Student: The starting design is a 93-residue minibinder against the glutathione import ATP-binding protein GsiA.

Target: MTGAHRPLLSVRDLQVGFPVPTGRGRGVVRAVAGIDFDIHRGQTVSLVGESGSGKSTVANALLHLVEPTAGTVLLDGRDVTRVRGRELKALRRRIAMVFQDPFASLDPRQHVRRAVEEPLEVHGLGGDAQGRRRRVAELFDLVGLSGRFLDRYPHELSGGQRQRVCIARALAGEPDLVVLDEATASLDVSVQAQIMNLLNRLQGELGLTYLFIAHDLAVVEHMSDHVLVMYLGRLMESGDVRDLFGAPAHPYTRALTASAPSADPVAERRRRTAPLEGEVPSPLDPPSGCVFRTRCPWAAPECAGTVPPPVPPPGAHSPGHRAACLRLPAVHAADPPDRGGP

Binder: MKNNFQDYLEDMGMNEYVEKIQELKKQLGPKGALVIQLAEFLAMKMIYGETDLTVEEFRKEVNEYADKIMEEFDPVVDELIDIIAEALEILFN

Predicted starting complex, target first:
């Protein structure tokens, strides 16, 4: 029990800063301002938030597209925060990415077969050329593409077919973790459902672990086991998907879920009475204390003075439900209790 | 809608480049879109360190593809290649 529960991925105090031009010189954007989370094998963890929240920067840091300014990342207990060269190549086999736009993710000059063959060659997988051809055919079958598509160019496929190719490419390395960076955002609703069903089936069949980055809360609610809510580089709330959608505690999470349809009429009414207003502040000069305070209907003077630690909210159903808000009792007291309780 | 290259640029604080790219992409025909698809694909491979292309070699590969598939010079495509190449220069400088 205890040793078997070590997380696949462990992220601690992850910070990522970028120098940027300002009107008078250079400032620093802290796209990720210190976050902690785990991903366990077989789990789908979703990272959500508005544009500019830092969620894609987290993915980029895990893939070493940007260097963390602080913090640590452990993969299977091994520190991979600053690996380079051959170790970085090995990491990129173990953590694969599926991009938002499959059209821009594929070389238009090549058959889609080549997109799936390349990872096999790079990582020495599948054996000789014949073995690799067999593996590519298996991967196409796994993602539900007929072998007749192997010699098509990307523009000769539908958007859903292109995304299936990108998923096959990500699976070619036999990864431990697949990062899905808004991987359904470019697809129409019916195709999104097909891709989500494919991803769920693959997870069950292959034991895959997902980090899902999305802004569409319906996708998150459907796909996720655990949800991380991010705002201006910080985690506002985290927990089991049922807690986050059924009993959101943080004012930001409540505002985000207010636009999502729900079968629960009390949750629906609550969302409609607390809509999210205002613009996301500049990440160059974020609000002091709670970064959400400038848009928060519950803001009080104390919110400006202290970065709220994540704590269990009132009425939390699980130990993993955490919210970073100094006003949780006041926010909780304003809502009726209706999650099946008296 | 932004793609992963444009999202990366935004995360690096290069929103001006993202806005220019998005605006100019609205003016592309089908063949121009393929050229820019290649440019963004190669840009991401360079960012990932999956290729050793220099920005000069990037320009050469994209322009060779443009010459192959486009019948005439397209100043929108040319401007987009330049903008993407300039962004890469900043990222790798």
């Amino acid at each position: 029990m205890t040793g078997a529960h070590r997380p696949l991925l462990s992220v601690r105090d992850l910070q990522v800063g970028f120098p940027v031009p300002t009107g008078r010189g250079r400032g620093v954007v802290r796209a990720v301002a210190g976050i902690d989370f785990d991903i366990h094998r077989g789990q789908t963890v979703s990272l959500v938030g508005e544009s500019g929240s830092g969620k894609s920067t987290v993915a980029n840091a895990l893939l070493h597209l940007v260097e963390p300014t602080a913090g640590t990342v452990l993969l299977d207990g091994r520190d991979v925060t600053r690996v380079r060269g051959r170790e970085l190549k090995a990491l990129r086999r173990r953590i694969a990415m599926v991009f938002q736009d499959p059209f821009a993710s594929l070389d238009p000059r090549q058959h889609v077969r080549r997109a799936v063959e390349e990872p096999l060659e790079v990582h020495g997988l599948g054996g000789d050329a014949q073995g690799r051809r067999r593996r590519v055919a298996e991967l196409f079958d796994l993602v539900g593409l007929s072998g007749r598509f192997l010699d098509r160019y990307p523009h000769e496929l539908s958007g859903g077919q292109r995304q299936r190719v990108c998923i096959a490419r990500a699976l070619a390395g036999e990864p431990d973790l697949v990062v899905l960076d808004e991987a359904t955002a470019s697809l129409d609703v019916s195709v999104q459902a097909q891709i989500m069903n494919l991803l769920n089936r693959l997870q069950g069949e292959l034991g895959l672990t997902y980090l899902f980055i999305a802004h569409d809360l319906a996708v998150v609610e459907h796909m996720s086991d655990h949800v991380l809510v991010m705002y201006l580089g910080r985690l506002m709330e985290s927990g089991d998907v049922r807690d986050l959608f059924g009993a959101p505690a943080h004012p930001y999470t409540r505002a985000l879920t207010a636009s999502a349809p729900s079968a629960d009429p009390v949750a629906e009414r609550r969302r409609r009475t607390a809509p999210l207003e205002g613009e996301v502040p500049s990440p160059l000069d974020p609000p002091s204390g709670c970064v959400f305070r400038t848009r928060c209907p519950w803001a009080a003077p104390e919110c400006a003075g202290t970065v709220p630690p994540p704590v269990p909210p009132p009425g939390a159903h699980s130990p993993g439900h955490r919210a970073a808000c100094l006003r949780l009792p006041a926010v909780h007291a304003a809502d009726p209790p209706d999650r099946g309780g008296p | 809608m932004k793609n992963n290259f444009q999202d990366y640029l935004e995360d690096m604080g290069m929103n001006e480049y993202v806005e220019k790219i998005q605006e100019l992409k609205k003016q592309l025909g089908p063949k121009g879109a393929l050229v820019i698809q290649l440019a963004e694909f190669l840009a991401m491979k360079m960012i990932y360190g999956e290729t050793d292309l220099t920005v000069e070699e990037f320009r050469k590969e994209v322009n060779e593809y443009a010459d192959k598939i486009m019948e005439e010079f397209d100043p929108v495509v040319d401007e987009l290649i330049d903008i993407i190449a300039e962004a890469l220069e900043i990222l790798f400088n």

How does it sit?

Tutor: All structures and outcomes here are computed, not measured in the lab. The binder's helix 1 lies against the target's Phe18, Thr57, Leu65 and Phe99. Helix 3 follows the target's Phe103 to Arg109, and helix 4 also reaches Pro108 and Arg109.

Student: Phe41, in binder helix 3, rests against the target's Ser105, Leu106 and Asp107. With Phe41Tyr, does the binder hold on any differently?

Tutor: Not really; predicted binding is much as before. Tyrosine touches the same residues, so its hydroxyl seems to add little. We keep the starting design.

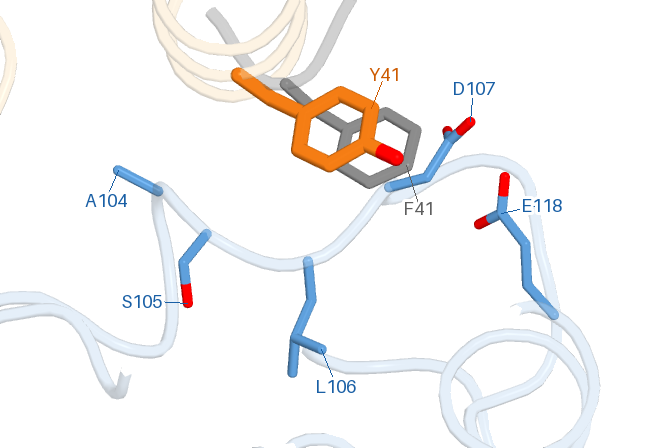
Phe41Tyr, with the old side chain gray, the new one orange, and target residues including Ser105, Leu106 and Asp107 blue. Throughout, dashed lines are the polar contacts of just the one model drawn; a bond that most other predictions lack is treated as absent in the text.

Student: In that helix, Gln37 hydrogen-bonds to the target backbone at Phe103 and Leu106, Leu38 lies against the target's Pro108 and Arg109, and Leu42 grazes that arginine. Does a variant with Gln37Ile, Leu38Tyr and Leu42Tyr lose affinity?

Tutor: Yes, predicted affinity falls sharply, and we drop it. No reliable bound structure emerges. Lost hydrogen bonds or crowding could be responsible, but no single mutation can be blamed.

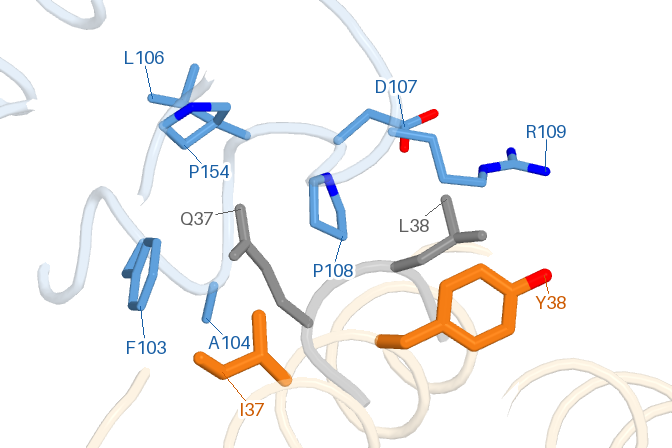
Gln37Ile and Leu38Tyr near the target's Phe103, Leu106, Pro108 and Arg109.

Student: Is Leu38Asp alone, at that Pro108 and Arg109 contact, tolerated without loss of affinity?

Tutor: No, the predicted loss is large, so leucine stays. The binder cannot be placed with confidence. A short, charged side chain probably covers the proline ring and arginine stem poorly.

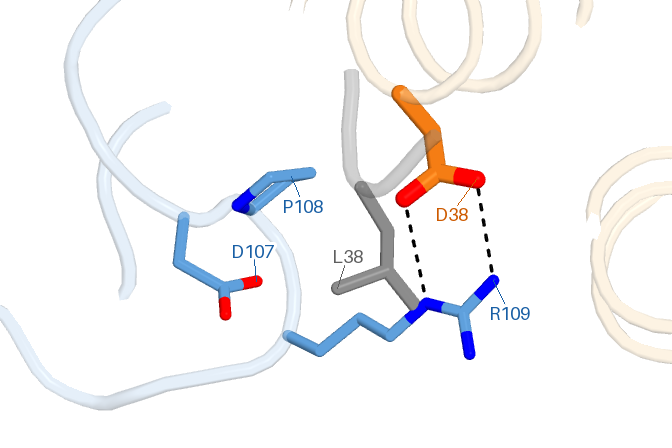
Leu38Asp beside the target's Asp107, Pro108 and Arg109.

Student: Tyr48, in helix 3, touches the target's Leu65 and Phe99, and its backbone hydrogen-bonds to Arg92. Does Tyr48Leu improve affinity?

Tutor: No, computed affinity is steady, and we keep tyrosine. Leucine gives up only the Phe99 contact, which appears dispensable here.

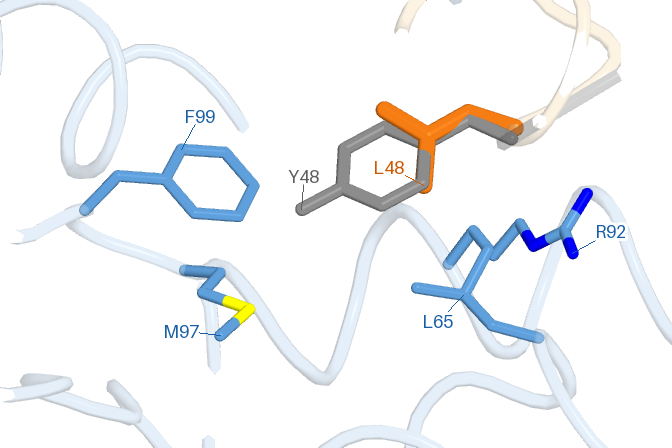
Tyr48Leu among the target's Leu65, Arg92, Met97 and Phe99.

Student: Met12, in helix 1, leans on the target's Phe18. Does Met12Glu retain less affinity than the best design so far?

Tutor: No, it is predicted to retain about the same, and methionine stays. Glutamate finds no lasting contact, and the binder shifts. Its Lys2 and Asn4 lose hydrogen bonds to the target's Gln100, while its Met1 reaches the target's Asn60, Leu65 and Phe99, perhaps compensating.

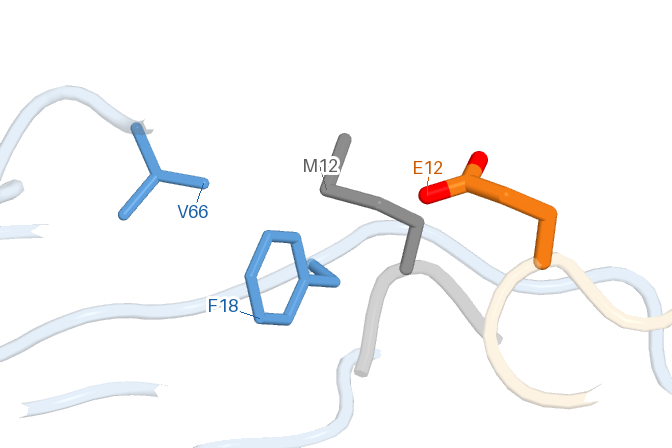
Met12Glu near the target's Phe18 and Val66.

Student: Tyr65, in helix 4, meets the target's Pro108 and Arg109. If we swap in Tyr65Phe, does the hold change?

Tutor: Not appreciably in the prediction, so tyrosine remains. Phenylalanine keeps the Arg109 contact but not Pro108; the hydroxyl seems inessential.

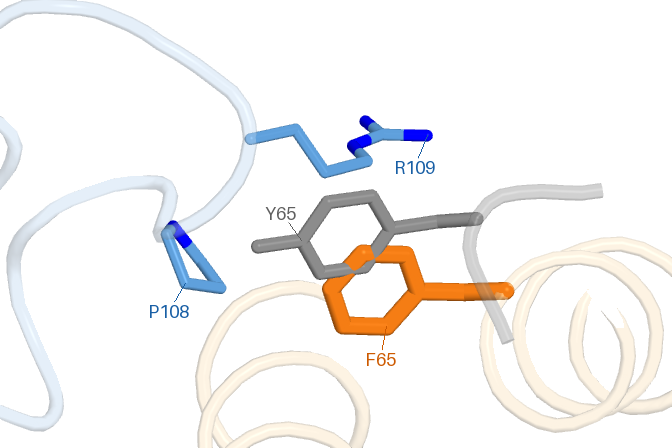
Tyr65Phe beside the target's Pro108 and Arg109.

Student: Asp7, in helix 1, sits near the target's Asp181 and Glu182. Does the Asp7Arg variant lose affinity?

Tutor: No, it gains predicted affinity and becomes the best design so far. Arginine forms salt bridges with both acids and hydrogen-bonds to the target's Ser56 and Gln100. Turning repulsion into attraction likely explains the gain, even though the binder's Asp11 lets go of the target's Thr57.

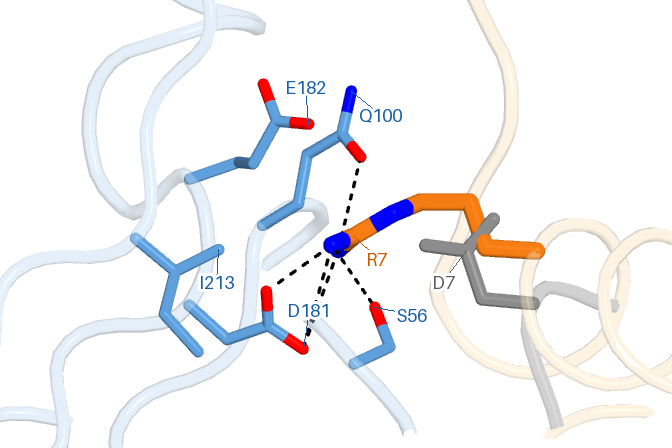
Asp7Arg among the target's Ser56, Gln100, Asp181 and Glu182.

Student: Is Leu38Gln tolerated where the leucine meets the target's Pro108 and Arg109?

Tutor: No, modelled affinity drops steeply, with no dependable placement, so we keep leucine. Glutamine is neutral, suggesting that polarity is unwelcome here even without charge.

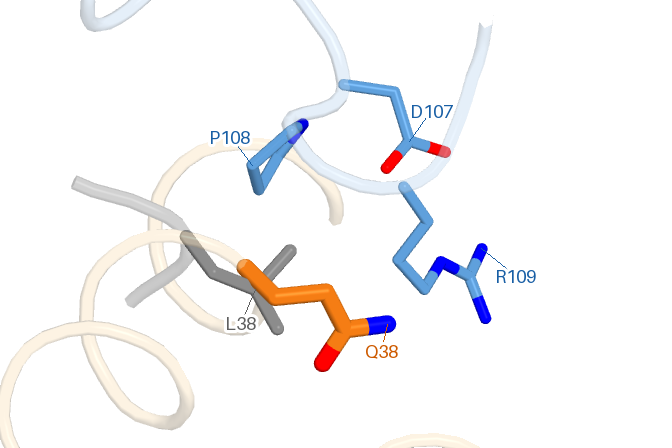
Leu38Gln beside the target's Asp107, Pro108 and Arg109.

Student: The binder's loop residue Asn3 touches the target's Asp101 and Ala104. In helix 3, Leu34 touches the target's His155, and Tyr48 its Leu65 and Phe99. Can you tell me whether Asn3Ser, Leu34Arg and Tyr48Trp together improve affinity?

Tutor: Yes, predicted affinity improves, and all three carry forward. Ser3 only brushes the old partners, and Arg34 still meets His155. Trp48 spreads across the target's Leu63, Leu65, Arg92, Met97 and Phe99. Its larger ring plausibly covers this mostly nonpolar patch better, but no variant isolates its contribution.

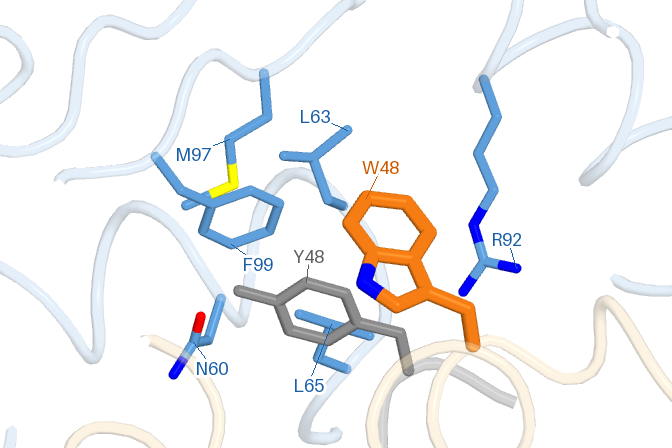
Tyr48Trp among the target's Leu63, Leu65, Arg92, Met97 and Phe99.

Student: Leu38 still lies on the target's Pro108 and Arg109. Does Leu38Lys retain less affinity than the best design so far?

Tutor: Yes, far less by prediction, and it is set aside. The bound arrangement is uncertain. Lysine might repel Arg109, but losing leucine's nonpolar fit would also explain aspartate and glutamine.

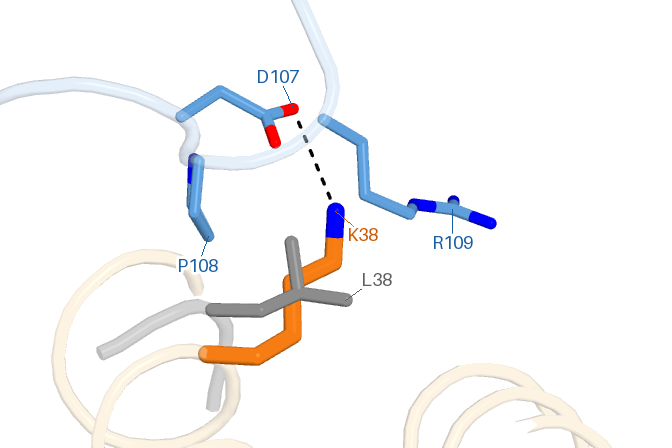
Leu38Lys beside the target's Asp107, Pro108 and Arg109.

Student: The binder's Gln37 now rests against the target's Phe103. Does Gln37Leu make it hold on any differently?

Tutor: Not really; the expected hold is similar, and glutamine stays. Leucine touches the target's Phe103 and Ala104, while the binder's Tyr65 slips off Pro108, possibly an even trade.

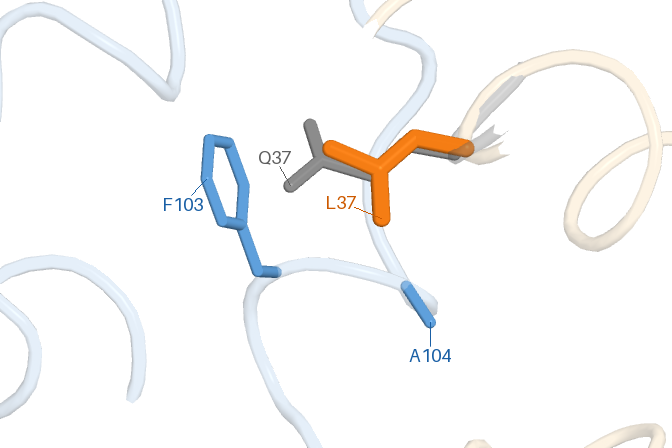
Gln37Leu near the target's Phe103 and Ala104.

Student: Does Phe41Lys, replacing the ring against the target's Ser105, Leu106 and Asp107, lose affinity?

Tutor: Yes, the computed loss is severe, so phenylalanine stays. There is no trustworthy complex to inspect, but since tyrosine is tolerated, this site probably prefers a broad ring to a flexible, charged chain.

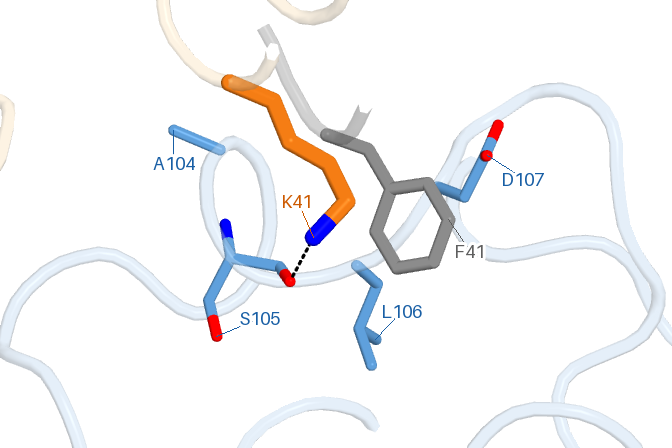
Phe41Lys beside the target's Ser105, Leu106 and Asp107.

Student: Asp11, in helix 1, hydrogen-bonds to the target's Asn60. Is Asp11Ile tolerated without loss of affinity?

Tutor: Yes, and predicted affinity even improves, making this the best design so far. Isoleucine gives up that bond and nestles against the target's Phe18 and Ser56. Nonpolar contact with the ring is likely worth more than the hydrogen bond.

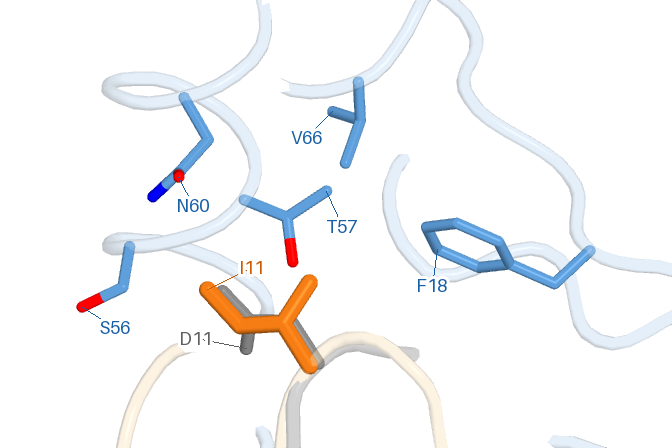
Asp11Ile near the target's Phe18, Ser56 and Asn60.

Student: Take that Ile11, with Leu38 on the target's Pro108 and Arg109, and Trp48 on the patch around its Met97. Do Ile11Lys, Leu38Phe and Trp48Phe together improve affinity?

Tutor: No, predicted affinity drops greatly, and none is kept. Lys11 loses Phe18, Phe38 keeps leucine's partners, and Phe48 no longer lies against the target's Leu63, Arg92 or Met97, though its backbone bond to Arg92 survives. Reduced nonpolar coverage may be the cause, but the three effects cannot be separated.

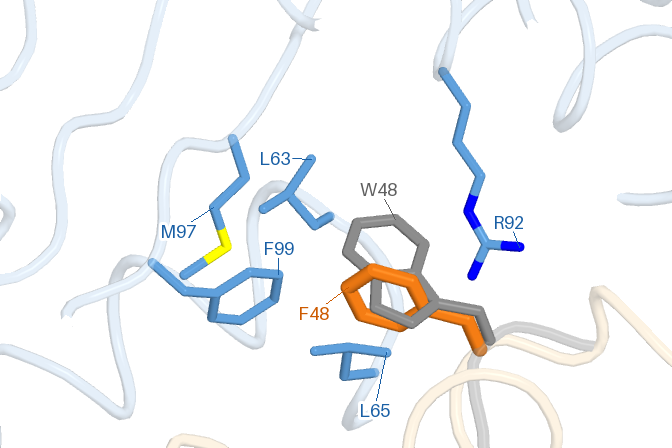
Trp48Phe among the target's Leu63, Leu65, Arg92, Met97 and Phe99.

Student: Which design ranks highest overall?

Tutor: The one carrying Asn3Ser, Asp7Arg, Asp11Ile, Leu34Arg and Tyr48Trp. It is predicted to bind far better than the start, with a confidently modelled interface.

Its sequence: MKSNFQRYLEIMGMNEYVEKIQELKKQLGPKGARVIQLAEFLAMKMIWGETDLTVEEFRKEVNEYADKIMEEFDPVVDELIDIIAEALEILFN

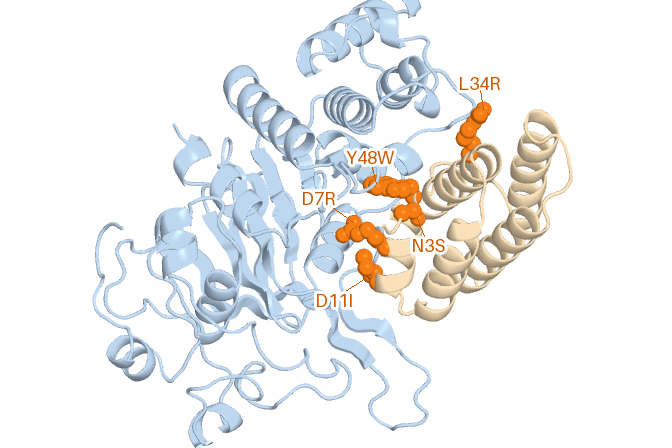
The whole final complex, target pale blue and binder pale orange, with side chains that differ from the start as orange spheres.

Student: What does this target want from a binder?

Tutor: On helix 1, the predictions favor arginine at position 7, facing the target's Asp181 and Glu182, and nonpolar isoleucine at 11, against its Phe18. On helix 3, they favor leucine at 38 and an aromatic ring at 41, covering the target's Ser105 to Arg109. Tryptophan at 48 is favored too, though only assessed alongside Ser3 and Arg34.

Binder positions 12, 37 and 65 each accept the single mutation tried. The predictions argue against aspartate at 7, charged or polar side chains at 38, and lysine at 41. Aromatic rings at 38 are suspect, but appear only in combination with other mutations.